Side-chain replacements in a minibinder for histone H1-like protein Hc1

The target was histone H1-like protein Hc1 from Cytophagales, possibly a single domain of it.

Target sequence: MQICVLKNNEMKKFEELKTLVSSLEEDMDKFYNKQNGAAGTRLRKAMQDMKNLAQEIRTEVQETKNKEA

Starting binder: MSIEELIKELEEILEEIRELGMTEIASILEKLLSILKRQAEKGEKNPELRKFMIEVLKGLLEVARMFLEIAEEIREEEKAEESSS

Backbone model:
């Protein structure tokens, strides 16, 4: 149950992830149903942003493990 | 990897993440995967859309694997604390 401590800083990054996924749903529709090229560009950026968020969370988990030891 | 193979791998990884206790992130990523699956059916015959979907699914797979590592690390920490009780 150490996830509660991680959730203070990780909650902000999880909320950013939720926001990215919500925006992806709209852009997926625009890209696939309306052939909106700009939506496709935003989708690629959002995927990179998600990767970056995951890396940040992994780093913070490692830092929290060090403090709790 | 094909779209179908990528989806199957993602579903397996997300289930493992959920089983390890990170249910909130598993739900977020499962929602995204369901959106991608629906759109993949719409672009099935368009090579450009199929290629883009493969690119997106591979990106999601990388993200999911990172969260699986995170979930495994948190699970190991929980086991260590249970043993010290």
């Amino acid at each position: 149950m150490q996830i509660c401590v991680l959730k203070n800083n990780e909650m902000k990054k999880f909320e950013e992830l939720k926001t990215l996924v919500s925006s992806l749903e709209e852009d997926m529709d625009k890209f696939y149903n309306k052939q909106n090229g700009a939506a496709g560009t935003r989708l690629r950026k959002a995927m990179q942003d998600m990767k970056n968020l995951a890396q940040e969370i992994r780093t913070e988990v490692q830092e929290t493990k060090n403090k709790e030891a | 990897m094909s779209i179908e193979e990528l989806i199957k791998e993602l579903e397996e990884i997300l289930e493992e993440i959920r089983e390890l206790g990170m249910t909130e992130i598993a739900s977020i990523l499962e929602k995204l995967l369901s959106i991608l699956k629906r759109q993949a059916e719409k672009g099935e015959k368009n090579p450009e859309l199929r290629k883009f979907m493969i690119e997106v699914l591979k990106g999601l797979l990388e993200v999911a694997r990172m969260f699986l590592e995170i979930a495994e690390e948190i699970r190991e920490e929980e086991k260590a604390e249970e043993s010290s009780s």

All structures and effects on binding were estimates from a predictive model, presumably reasonable but never measured.

1. R38N, M53V and I74W made a design far inferior by the score to the starting binder, which remained the reference. W74 lay against target L6, but V53 lost the methionine's contact with target Y32, and N38 a marginal one with target E25. Binder E24 also lost its salt bridge to target K18. These losses probably outweighed the gains, though no single replacement could be blamed.

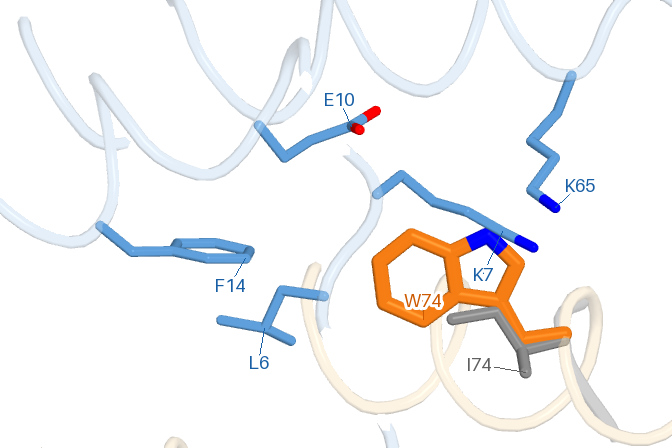
I74W near target L6 and K7, with the old binder laid onto the new pose (old side chain gray, new orange, target residues blue). Here and below, any dashes link polar atoms that lie close in one sampled model; only those that persist from model to model count as bonds in the text.

2. M66Y, F67I and E77K, all in binder helix 3, left the score about level. The phenylalanine had spanned target F14, L17, A54 and I57, whereas the smaller isoleucine reached only L17. Y66 added target R58, and K77 exchanged target K65 for V5 while removing a like charge near target E68, so gains may have offset losses.

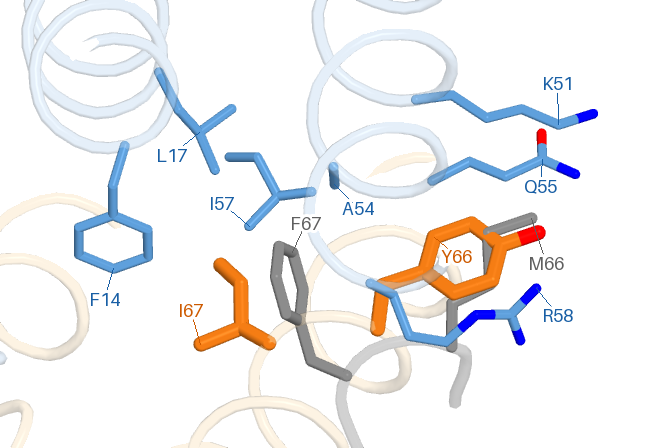
M66Y and F67I among target F14, L17, A54, I57 and R58.

3. With I28E and G43F in helix 2, the design was inferior by the score. The glutamate kept target K18 but gave up the isoleucine's contacts with target L17 and V21. Although F43 reached target M28, F31 and Y32, binder L49 lost its backbone hydrogen bond to that tyrosine. Placing a charge against a nonpolar patch was a plausible cost.

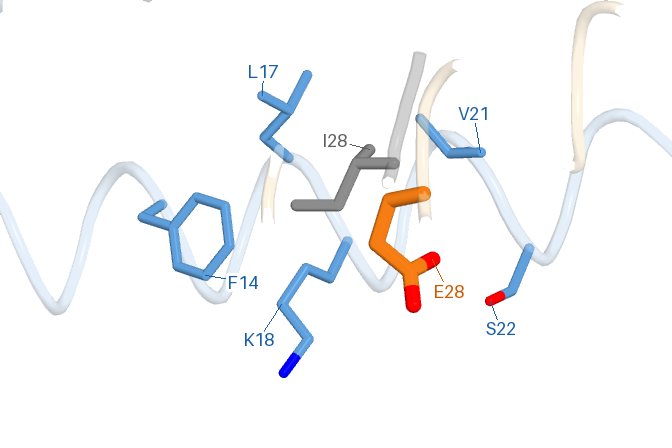
I28E beside target L17, K18 and V21.

4. V63L, E77N and E81D made no appreciable difference to the score. L63 retained target M50 but not K51, and N77 still touched target K65. Neither position 77 nor 81 now held a negative charge close to target E68, which suggested that relieving this repulsion was worth little or was offset.

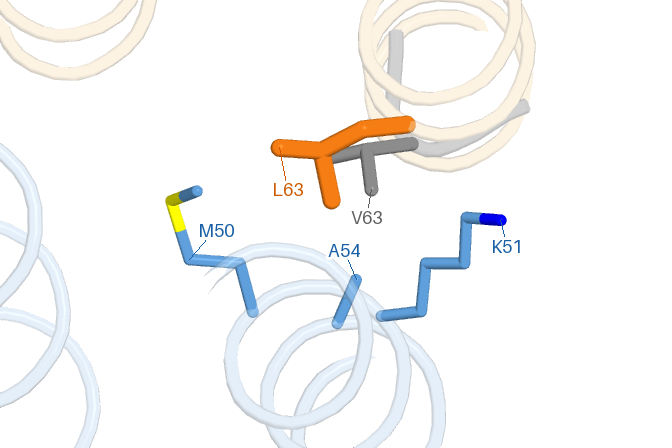
V63L beside target M50, K51 and A54.

5. The pair I28L and E73Q scored on a par with the reference. Leucine covered target L17, K18 and V21 just as its isomer had, consistent with a conservative exchange. Q73 settled against target V61 and Q62, which the glutamate had only grazed, without evident benefit.

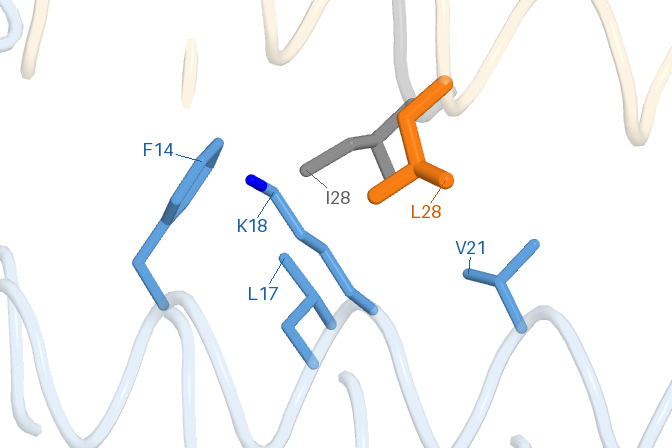
I28L facing target F14, L17, K18 and V21.

6. Two charge reversals, E24K and K42E, left the score essentially unchanged. K24 moved against target N9, giving up both a salt bridge to target K18 and a repulsion from target E15, effects that may have cancelled. Position 42 only brushed target N33 with either charge.

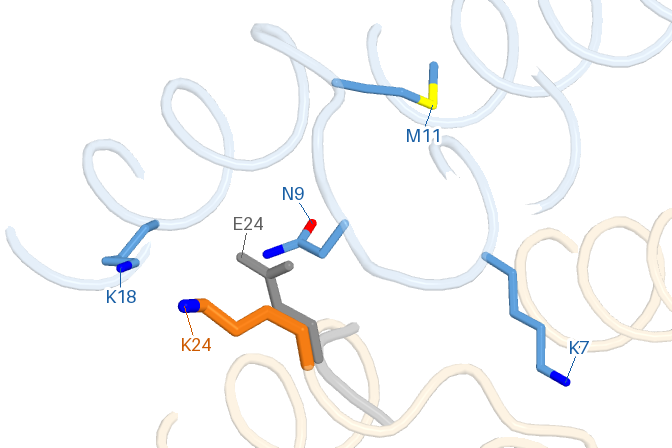
E24K near target N9 and K18.

7. E24Y, K42Y and V63L were together comparable to the reference by the score. Y24 traded the salt bridge for contact with target F14 and a hydrogen bond to target E15. Y42 stayed at the margin near target N33, and L63 again kept only target M50. These positions appeared tolerant.

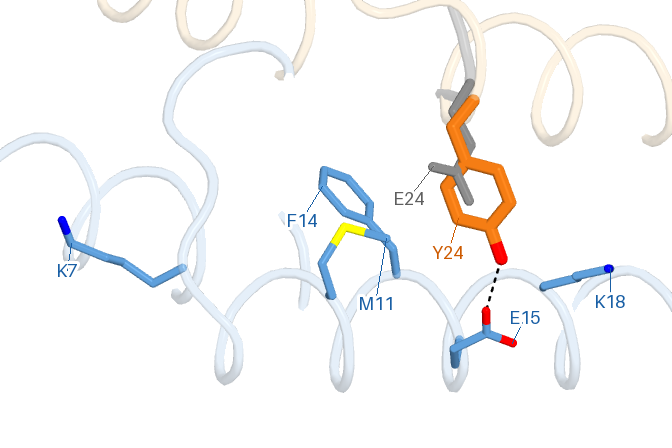
E24Y near target F14, E15 and K18.

8. After L49G and F67M, the score was much the same. Glycine lost the leucine's packing against target F31 and Y32 but kept the backbone hydrogen bond to the latter, which needs no side chain. The flexible, nonpolar M67 preserved the phenylalanine's partners except target I57. New contact between binder E44 and target Y32 may have compensated.

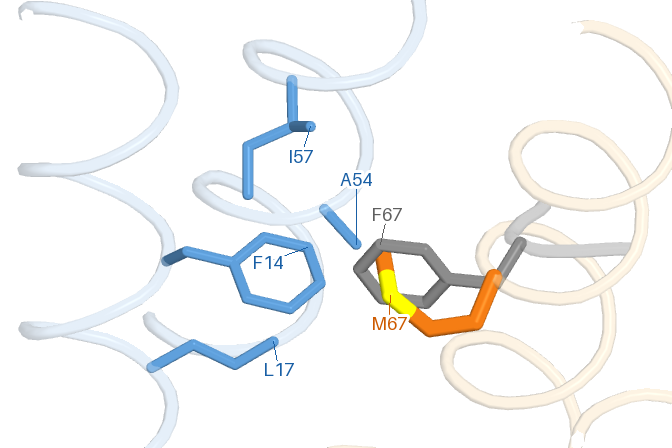
F67M among target F14, L17, A54 and I57.

9. L32Y, F52Y and E69S proved inferior by the score. The bulkier binder Y32 left target V21 for M47, Y52 formed a hydrogen bond to the backbone of target G40, and S69 reduced a salt bridge with target R58 to a hydrogen bond. Binder E55 and V56 also lost target R44 and M47, respectively, hinting that the tyrosines disturbed the surrounding fit.

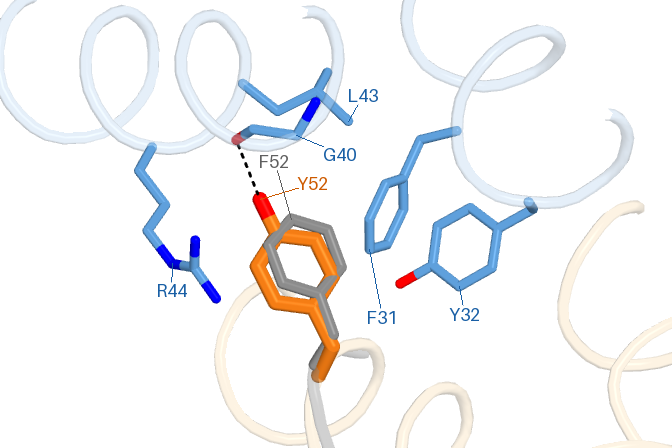
F52Y beside target F31, G40, L43 and R44.

10. The step combining E24M, L60W and F67I was inferior to the reference by the score. M24 exchanged its salt bridge for contact with target I3. W60 reached target L17, while I67 had no stable partner and binder I25, I28 and L32 each lost a nonpolar contact. Since F67I had been tolerated in step 2, crowding by the large indole was a possible cause.

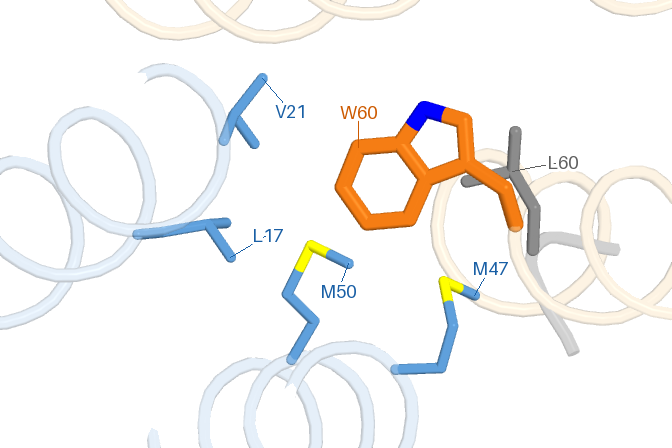
L60W among target L17, V21, M47 and M50.

11. E24Y with Q39E roughly matched the reference by the score. Y24 behaved as in step 7. E39 kept the glutamine's contacts with target M28 and Y32, which perhaps mattered more than the new like charge beside target D29.

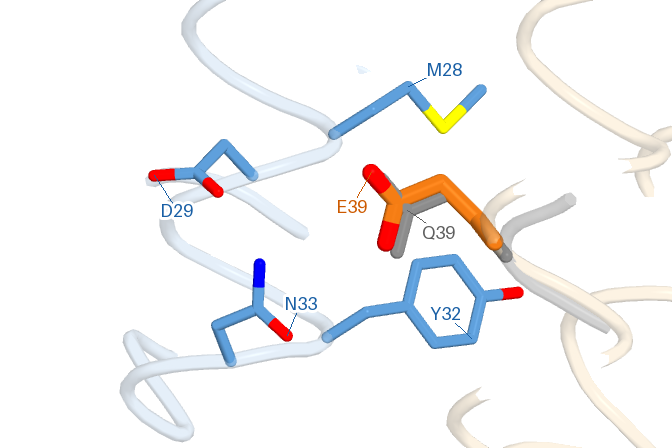
Q39E near target M28, D29 and Y32.

12. M22G and E73D hardly moved the score. Glycine removed the binder loop's contact with target F14, while D73 turned a glancing approach to target K65 into a salt bridge. The two replacements may have balanced, or both may have been minor.

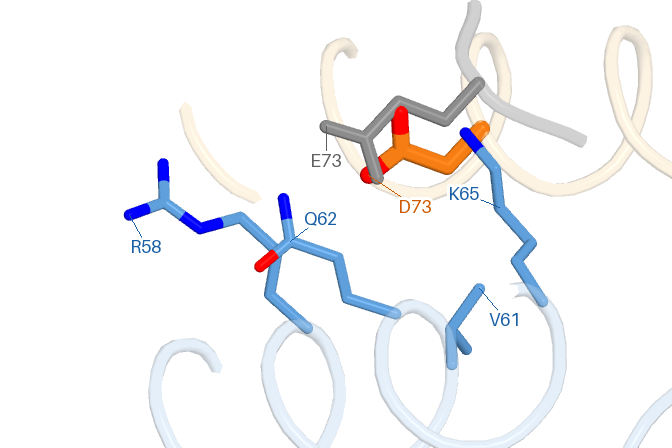
E73D near target V61, Q62 and K65.

13. E24Y, Q39E and M66F gave a design inferior by the score. It differed from that of step 11 only by M66F, which implicated the phenylalanine in this setting. The contacts did not explain why: F66 touched target A54 and Q55 as methionine had, and a similar ring had been tolerated there in step 2.

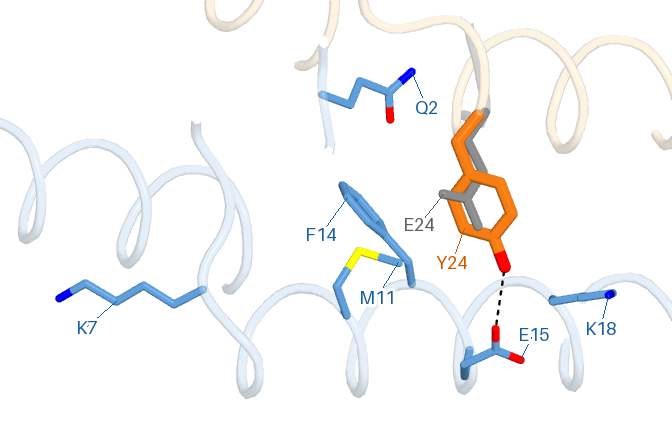
E24Y with target M11, F14, E15 and K18.

14. By the score, F52Y, E62N and E77D were inferior to the reference. Y52 formed hydrogen bonds to the target backbone at G40 and R44, and D77 paired with target K65. However, the neutral N62 lost the salt bridge to target K51, and binder L49 its hydrogen bond to target Y32. As in step 9, F52Y accompanied a decline without being isolated as its cause.

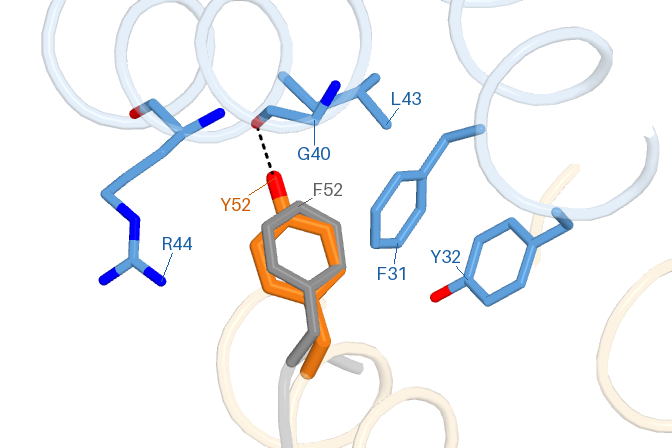
F52Y with target F31, Y32, G40 and R44.

15. Q39F and M66I were superior by the score, and this design became the reference. F39 kept target M28 and Y32 and added D29, while I66 extended from target A54 and Q55 to R58. Binder I35 lost target M28. An aromatic ring suits methionine and tyrosine neighbours, and isoleucine can rest along an arginine's aliphatic stem, so either replacement could have supplied the gain.

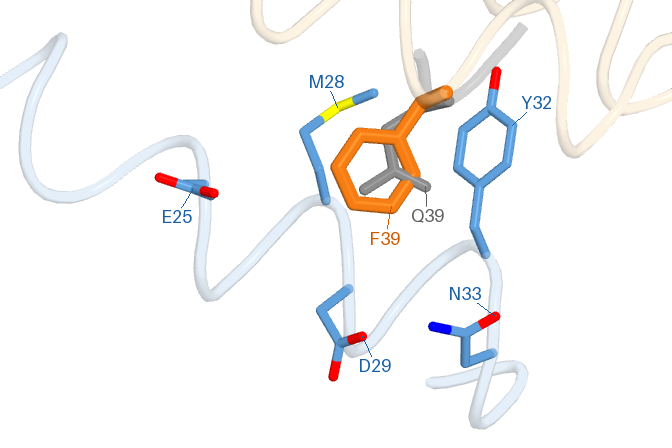
Q39F beside target M28, D29 and Y32.

16. Added to that design, I28L, E69D and E77M were superior by the score and were carried forward. L28 gained target F14, and the shorter D69 preserved the salt bridge to target R58. M77 lay along target T64 and K65, in place of an acid close to target E68. Because I28L had brought no gain in step 5, the other replacements or the altered background probably contributed.

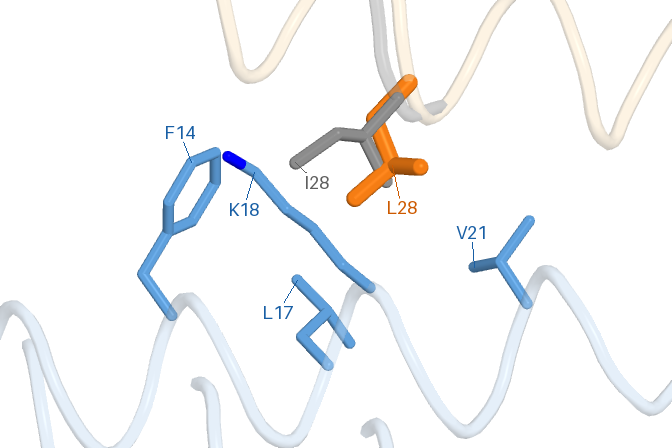
I28L among target F14, L17, K18 and V21.

17. L32A and V56L yielded a design superior by the score to that of step 16, and both were kept. A32 held target V21 but released L24 and M50, while L56 shifted from target M47 to M28 and L43. Binder I35 now met target L24 and M28, and binder K31 met target V21, although binder E24 lost its salt bridge. Shrinking one side chain while enlarging another may have let the helices fit more closely.

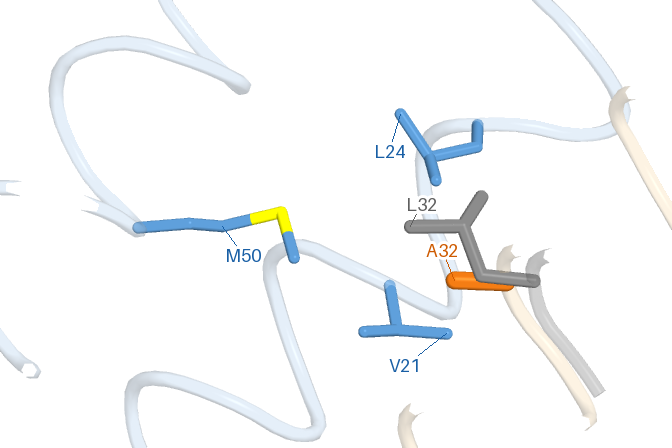
L32A facing target V21, L24 and M50.

The design from step 17 was the best overall and far superior to the start by the score. It carried I28L, L32A, Q39F, V56L, M66I, E69D and E77M, and its interface was predicted with confidence.

Final binder: MSIEELIKELEEILEEIRELGMTEIASLLEKALSILKRFAEKGEKNPELRKFMIELLKGLLEVARIFLDIAEEIREMEKAEESSS

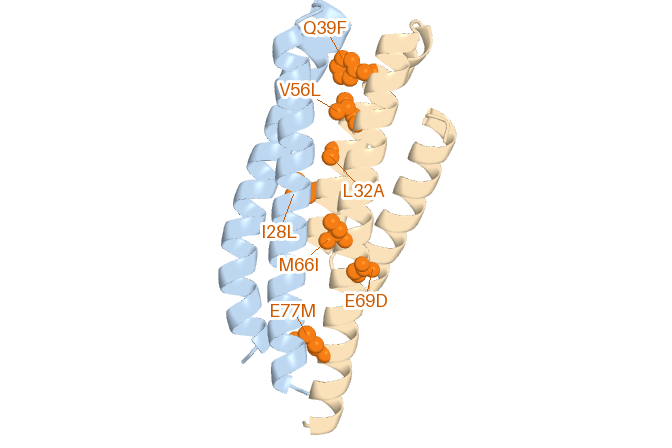
The final complex, with the target pale blue, the binder pale orange and side chains that differ from the start as orange spheres.

The predictions favored a broad nonpolar face across binder helices 2 and 3. An aliphatic residue at binder position 28 covered target F14, L17 and V21. Phenylalanines at 39 and 52, with I35, L49, M53 and L56, covered the target patch of M28, F31, Y32 and L43, and a small residue at binder position 32 was favored together with L56. Binder V63, I66, F67, I70 and M77 followed the target from M50 to K65. Acids at binder positions 55, 62 and 69 paired with target R44, K51 and R58, respectively, whereas positions 24 and 42 accepted varied chemistry.

Predicted binding fell with phenylalanine at binder position 66, and in combinations that put a charge at 28, tyrosine at 32 or 52, valine at 53, or tryptophan at 60 or 74, or that removed the acid at 62 or 69. Most of these cautions rested on grouped replacements. Overall, the predictions favored extending nonpolar contact while keeping the salt bridges of helix 3.